Client: What is the target?

Consultant: It is a peptidase M48 domain-containing protein from Pyrinomonas, possibly just one domain of it.

Client: We have a 92-residue minibinder, built around two helices. Where does it sit?

Target: MSLAERAIEEFGTRDVHEMARRAGVRIVFERWPLVSVGECETGLIRVNQTALERASEDAGWFSREGLERLIIAHELGHLLAAKWVEGEDHSEALVHDFVRELLDLPFAPTECERLWKR

Starting design: SEEFLRPGDLTPEEREIYRKLVGEYRPRMEAMLAELEAEAEEELEEEEEGGPGAEAERARLREEIGEFGYLIFYMGMLRILRILAERRRRNQ

Modelled complex:
């Protein structure tokens, strides 16, 4: 059972806002220098409003809501991996797989550079 | 769900449209990322004076800047694949 399958079964939803709520995780939107797009700690996900505003400046190609979903899914992946994956540092690869599976996306973020060149 | 086409399932016509859309999107995205990276680099330089804890923080921040870049590319590609999926449905 993957991390995403476990989360969907446990919380009964694929919606990132509802999953966070059911997992007891608050989501807040704050502004800080664009050196990161999101951060998390136990019970809390912080989304960088500056990143969302910058993405929406080119609304023809970016979706503020889409970036928001990706950020929240990514931070949920970290929080749930820390909670449920015993004894080892989880990798970004695990979290990227979580994001792809949770949001039902056609490829993982790590494949992006290869796919752009084709 | 058929919200997105898969990159390996494009017809020759769809791949031509894909290349055109990538050509329109890539320069705009790269310009935005260059601006964001310049802003982040100024912040990282300000933190270089902080000692060992600051260095670990700077390393983490550099990794996150790289991940932001990948997220922006990812969103652009997802939009292109959605556009092509909608086009395919409209043509059926």
């Amino acid at each position: 059972m993957s991390l995403a399958e476990r989360a969907i079964e446990e919380f009964g939803t694929r919606d990132v806002h509802e999953m966070a709520r059911r997992a007891g995780v608050r989501i807040v939107f704050e502004r800080w220098p664009l050196v990161s797009v999101g951060e998390c700690e136990t019970g809390l996900i912080r989304v960088n409003q500056t990143a969302l505003e910058r993405a929406s400046e080119d609304a023809g190609w970016f979706s503020r809501e889409g970036l928001e979903r990706l950020i929240i899914a990514h931070e949920l992946g970290h929080l749930l991996a820390a909670k449920w994956v015993e004894g080892e540092d989880h990798s970004e690869a695990l979290v990227h797989d979580f994001v792809r599976e949770l949001l039902d996306l056609p490829f993982a973020p790590t494949e992006c550079e290869r796919l752009w060149k084709r | 769900s058929e919200e997105f086409l898969r990159p390996g399932d494009l017809t020759p016509e769809e791949r031509e449209i894909y290349r055109k859309l990538v050509g329109e999107y890539r320069p705009r995205m790269e310009a935005m990322l260059a601006e964001l990276e310049a802003e982040a680099e100024e912040e990282l330089e300000e933190e270089e004076e902080g000692g060992p804890g600051a260095e670990a923080e700077r390393a983490r921040l550099r990794e996150e800047i790289g991940e932001f870049g990948y997220l922006i590319f990812y969103m652009g590609m997802l939009r292109i694949l959605r556009i092509l999926a909608e086009r395919r449905r409209r043509n059926q």

Consultant: It lies across target helices and loops, including the stretches around Val35, Trp61 and Phe107. All structures here are computed, and every effect on binding is judged from a model's assessment of the interface, without measurement.

Client: What does the binder mutation I65L do?

Consultant: Predicted affinity is about unchanged. In the second helix, Ile65 rests against target Val35; leucine trades that for a backbone-to-backbone hydrogen bond with the same residue. We keep the starting design.

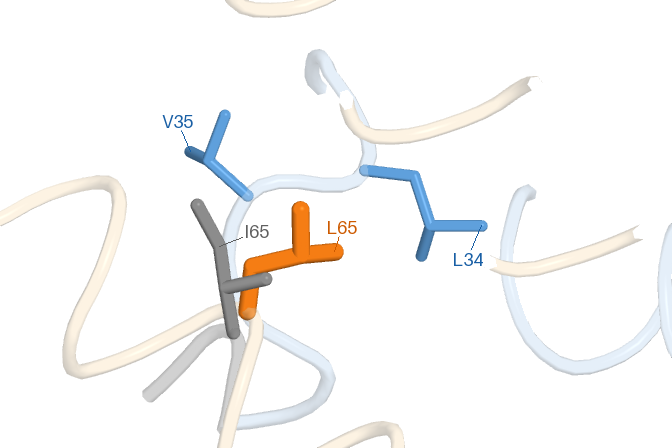
I65L near target Leu34 and Val35, with the old side chain gray, the new one orange and target residues blue. The close-ups each come from a single predicted structure, whose polar contacts are dashed; only those that persist from model to model count as bonds in the text.

Client: And P7I/F68Y/R79I?

Consultant: This variant underperforms in silico. Originally, Pro7 meets target Leu115, Phe68 meets target Val37, and Arg79 lies against target Trp61 and hydrogen-bonds to its backbone. The variant cannot be placed reliably, so its contacts are unknown and no single mutation can be blamed.

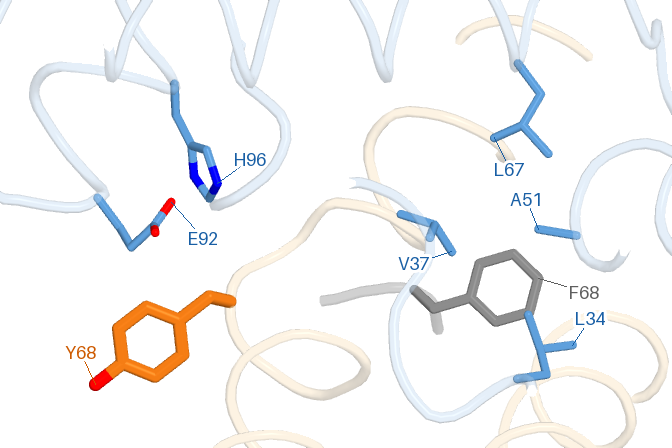
F68Y laid onto the earlier pose, near target Leu34, Val37 and Leu67.

Client: How about F4Y/E43A/I72L?

Consultant: It performs much like the start in silico. Tyr4, in the binder's opening loop, still touches target Leu105 and Pro106, and Leu72 still meets target Phe62. Ala43 gives up glutamate's contacts with target Pro33 and Val35, suggesting these are dispensable.

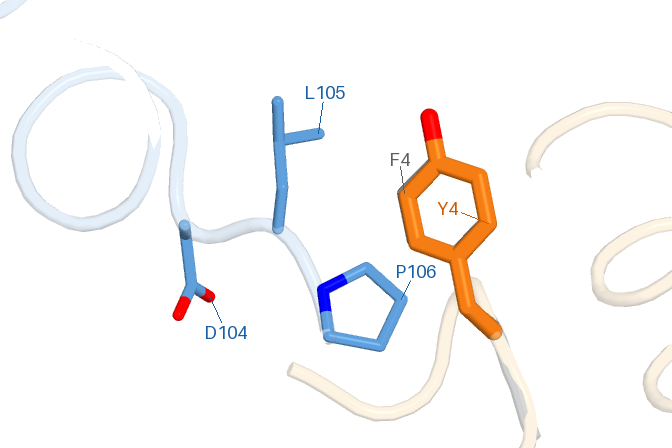
F4Y beside target Asp104, Leu105 and Pro106.

Client: What happens with E67Y?

Consultant: No real change in affinity is expected. Binder Glu67 sits near the like charge of target Glu92. Tyrosine removes that pairing, reaches target Val37, His74 and His96, and hydrogen-bonds to His74. The contacts don't explain why this brings no gain.

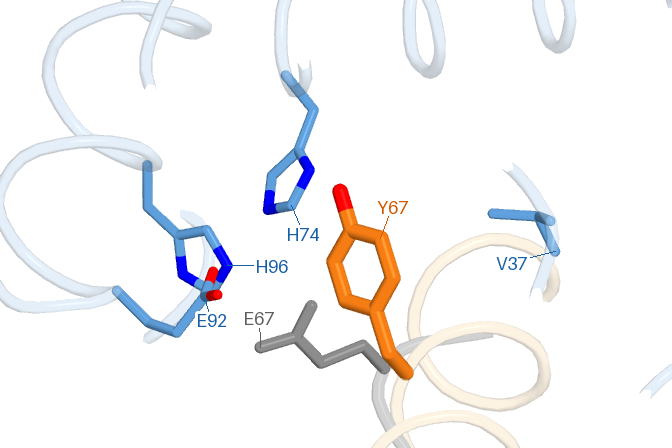
E67Y among target Val37, His74, Glu92 and His96.

Client: And F4Y/I72D/R79E?

Consultant: That is expected to reduce affinity. Tyr4 keeps its contacts, but Asp72 puts a charge against target Phe62, where isoleucine offered a hydrophobic surface. Glu79 touches target Trp61 and Phe62, with its hydrogen bond moving from the Trp61 backbone to that of Ser63. Either acid could be responsible.

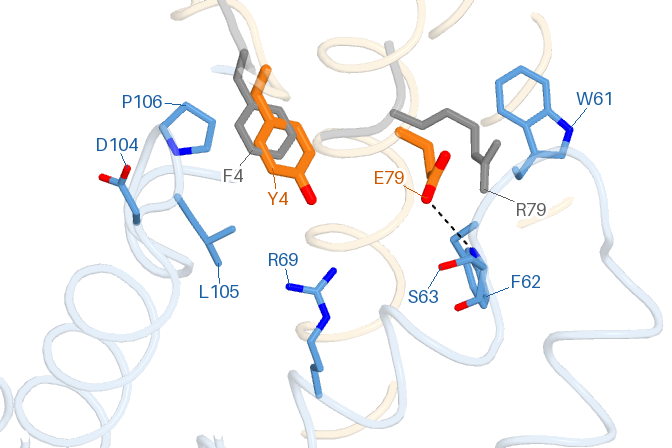
R79E and F4Y, with target Trp61, Phe62, Ser63, Leu105 and Pro106.

Client: What about I72L alone?

Consultant: The prediction stays level. Both side chains lie against target Phe62, so this second-helix position seems to accept either hydrophobic shape.

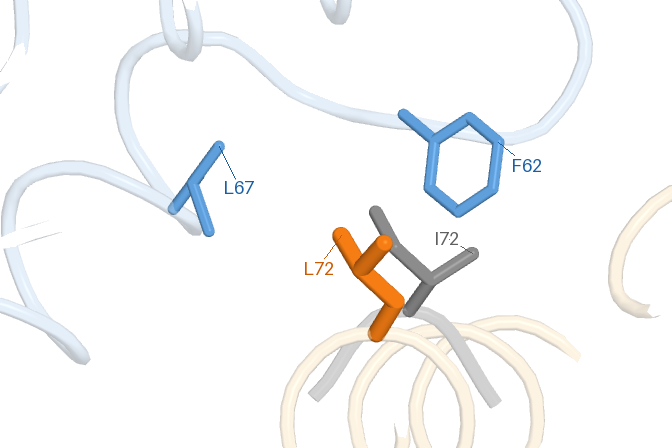
I72L beside target Phe62 and Leu67.

Client: How does L61Q/L71Y fare?

Consultant: It roughly ties with the start in silico. Gln61 lets go of target Val35, while Tyr71 settles against target Leu67 and Leu70, which leucine only grazed. A loss and a gain may cancel, or neither may matter much.

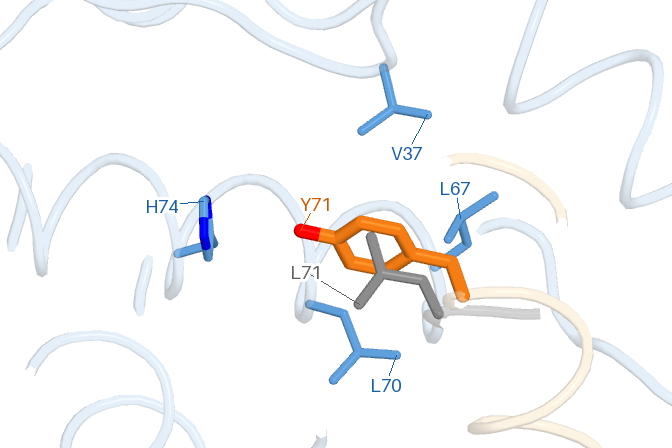
L71Y among target Val37, Leu67, Leu70 and His74.

Client: And R6Y/F73I?

Consultant: Expected affinity hardly moves. Tyr6 replaces arginine's hydrogen bond to the target Pro106 backbone with simple contact. Ile73 reaches target Cys112 and Trp116 as phenylalanine did, so a ring appears unnecessary there.

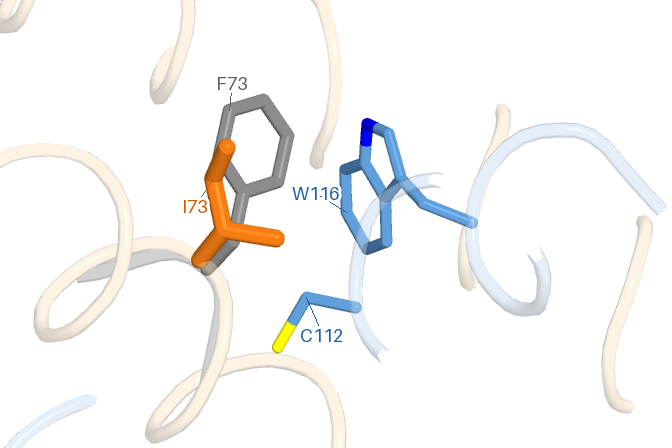
F73I beside target Cys112 and Trp116.

Client: What does R15A/R26Y/E64Q do?

Consultant: It makes little difference in silico, so the start remains the best design so far. Ala15 drops a faint contact with target Arg118, Tyr26 preserves the contact with target Trp116, and Gln64 only brushes target Ser36, which glutamate rested against.

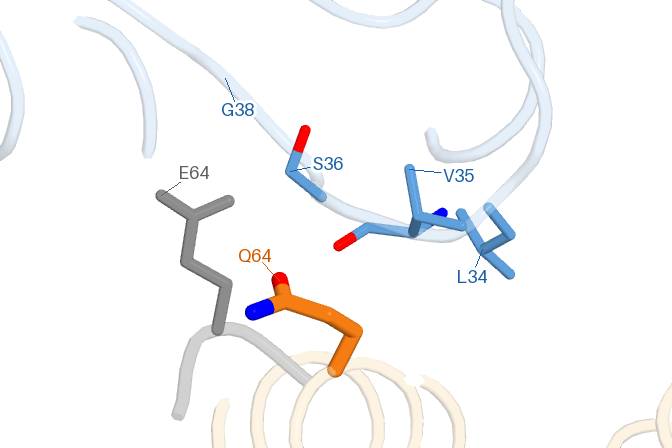
E64Q near target Val35 and Ser36.

Client: What about Y25M?

Consultant: This mutation is expected to enhance affinity, and we carry it forward. In the first helix, methionine touches the same target aromatics as tyrosine: Trp61, Phe62 and Trp116. Its flexible chain may fit them more comfortably, though the unchanged partners don't establish that. Elsewhere, binder Glu67 is no longer close to target Glu92, while binder Glu35 approaches another like charge, target Glu57.

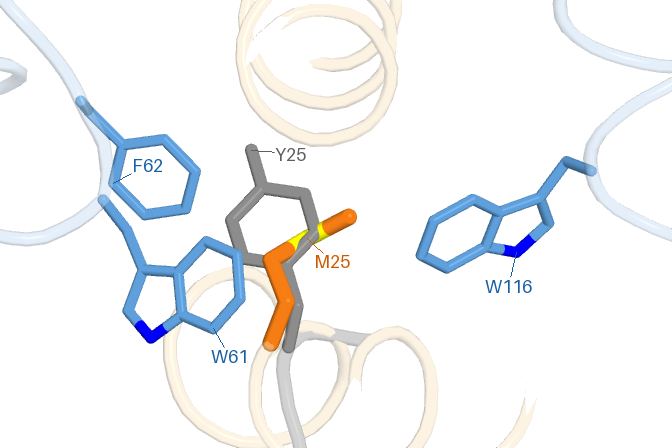
Y25M among target Trp61, Phe62 and Trp116.

Client: On that background, how is L5R/L71I/R79K?

Consultant: It underperforms the best design so far in silico. Arg5 loses a marginal contact with target Pro106, and Ile71 shifts from target Val37 and Leu67 to Leu70. Lys79 still touches target Gly60 and Trp61, but lacks the hydrogen bond that arginine makes to the Gly60 backbone in this background. Binder Tyr18 also loses its bond to the target Leu115 backbone. Any of these could contribute.

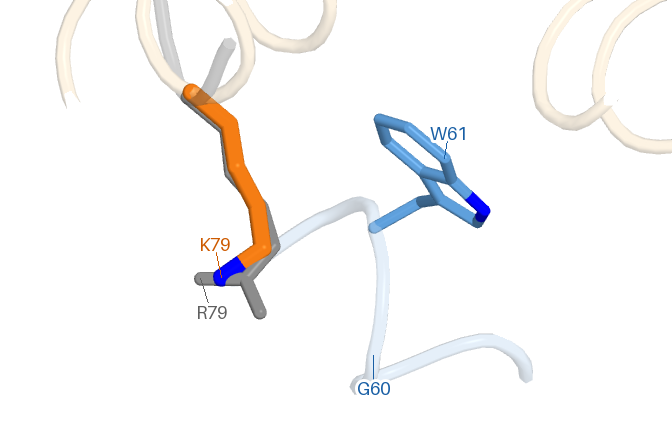
R79K beside target Gly60 and Trp61.

Client: And L21A/R28W?

Consultant: The pair is expected to reduce affinity sharply. In the first helix, Leu21 and Arg28 both lie against target Trp61, and Arg28 forms a salt bridge with target Asp58. Alanine scarcely reaches Trp61, while the new tryptophan touches only Asp58 and cannot pair with its charge. Uncovering Trp61 and breaking the bridge probably both hurt, but their shares are unknown.

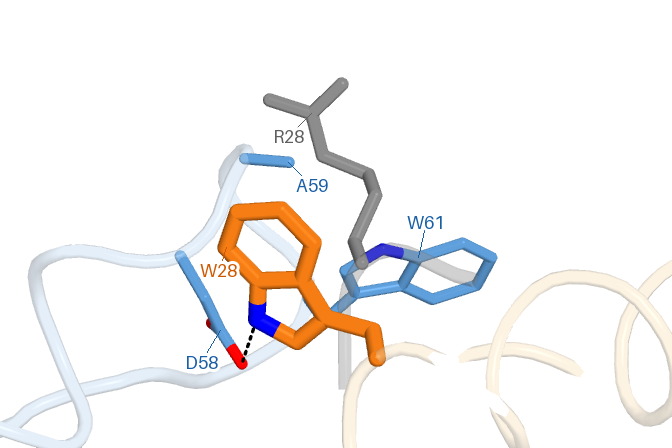
R28W near target Asp58, Ala59 and Trp61.

Client: How does V22I/E64R/R79Y do?

Consultant: It underperforms in silico. Ile22 keeps the contact with target Trp116. Arg64 moves from target Val35 to Ser36, gaining a hydrogen bond to the target's Gly38 backbone and a salt bridge with its Glu39. However, Tyr79 lacks arginine's bond to target Gly60, and binder Leu21 loses target Trp61. Those losses may outweigh the new polar contacts.

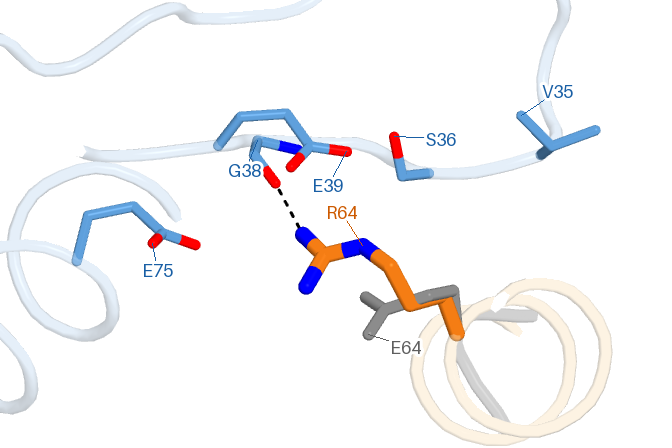
E64R, with the old binder laid onto the new pose, near target Ser36, Gly38 and Glu39.

Client: What about R79S by itself?

Consultant: Serine is expected to reduce affinity. It hydrogen-bonds to the target Trp61 backbone, but gives up arginine's bond to Gly60 and its close fit against both residues. Binder Met25 and Met32 also lose target Phe62. This isolates position 79 and suggests that arginine suits it by combining a long side chain with a hydrogen-bond donor that reaches this stretch of backbone.

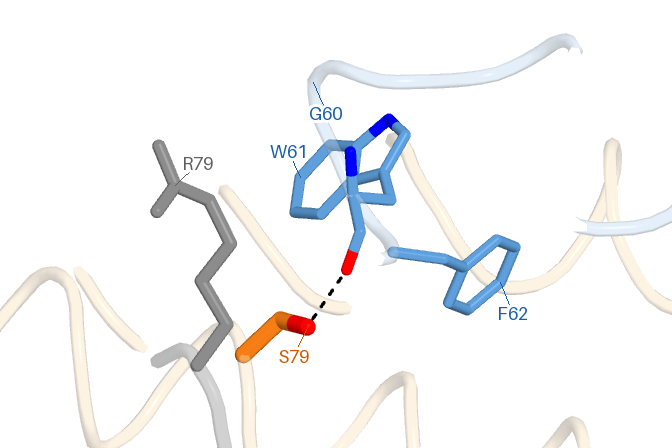
R79S beside target Gly60, Trp61 and Phe62.

Client: And M29A/E30D?

Consultant: This variant outperforms in silico and becomes the best design so far. Met29 only skims target Phe62, whereas the smaller alanine sits against it, perhaps letting the first helix settle closer. Position 30 has no lasting target contact either way, and binder Val22 and Met25 lose target Trp116. Neither mutation can be credited alone.

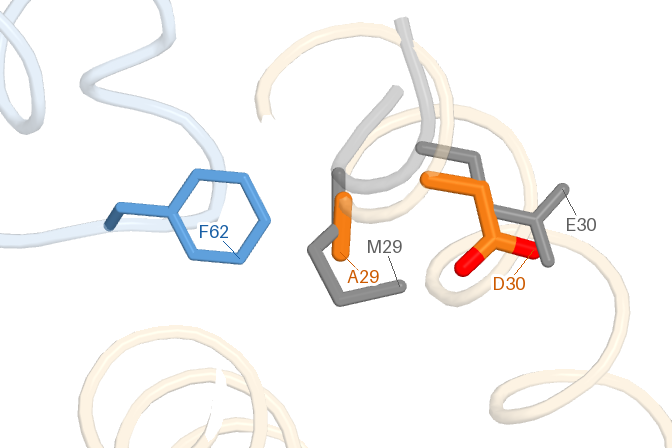
M29A and E30D, with target Phe62.

Client: What does adding E16A/M32F/L44A do?

Consultant: It is expected to enhance affinity, so all three are kept. Phe32 retains methionine's contacts with target Arg54, Ala55 and Phe62 and adds Leu34 and Leu67, as though the ring fills a hydrophobic hollow more fully. Binder Glu35 also leaves the like charge of target Glu57. Positions 16 and 44 make no persistent target contact, so Phe32 is the likeliest contributor, though it is not isolated.

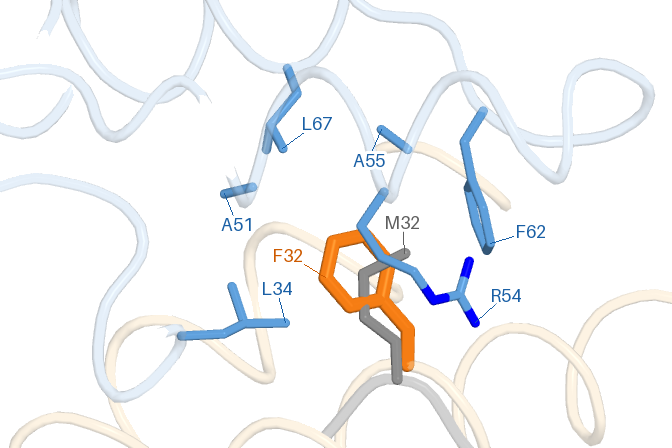
M32F, with the old binder laid onto the new pose, among target Leu34, Arg54, Ala55, Phe62 and Leu67.

Client: And L33I/E55A/R87Q on top of that?

Consultant: Predicted affinity is essentially the same, and these are not carried forward. None of the three helical positions engages the target consistently, before or after.

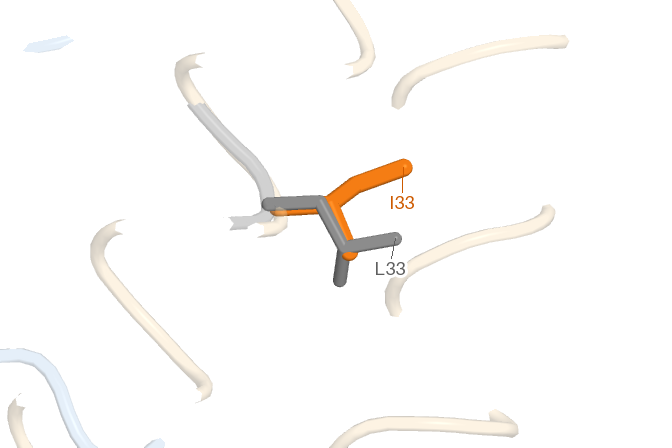
L33I, with no target residue close enough to be drawn.

Client: Which design comes out best overall?

Consultant: The one carrying E16A/Y25M/M29A/E30D/M32F/L44A. It far outperforms the start in silico, and its interface is predicted with confidence.

Final design: SEEFLRPGDLTPEERAIYRKLVGEMRPRADAFLAELEAEAEEEAEEEEEGGPGAEAERARLREEIGEFGYLIFYMGMLRILRILAERRRRNQ

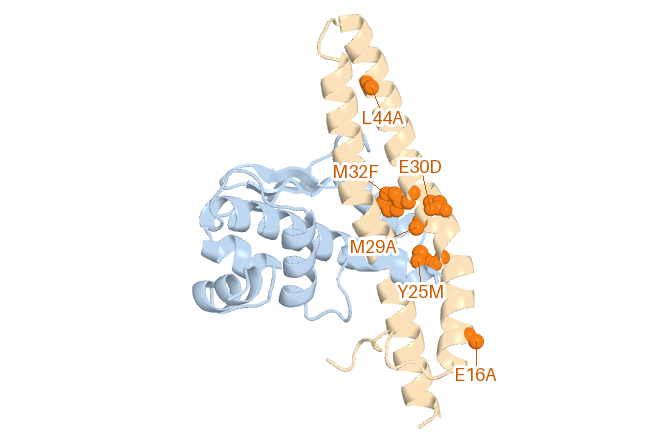
The whole final complex, with the target pale blue, the binder pale orange and side chains that differ from the start as orange spheres.

Client: So what does this target want from a binder?

Consultant: The predictions favor close coverage of target Trp61 and Phe62. On the first helix, that means methionine at 25 and, judging from combined mutations, leucine at 21, a small residue at 29, phenylalanine at 32, and arginine at 28 to pair with target Asp58. On the second, they favor isoleucine or leucine at 72 and arginine at 79, bonded to the target backbone beside Trp61.

Binder Tyr74, Met75, Met77 and Leu78 supply further hydrophobic contact across target Leu70, Pro106, Phe107 and Leu115, although no variant tests them. Positions 4, 65, 67 and 73 appear more tolerant, and extra contacts alone do not guarantee a predicted gain.

The predictions argue against replacing Arg79, against shrinking Leu21 while removing the Arg28 salt bridge, and, less certainly, against placing an acid at 72 next to target Phe62.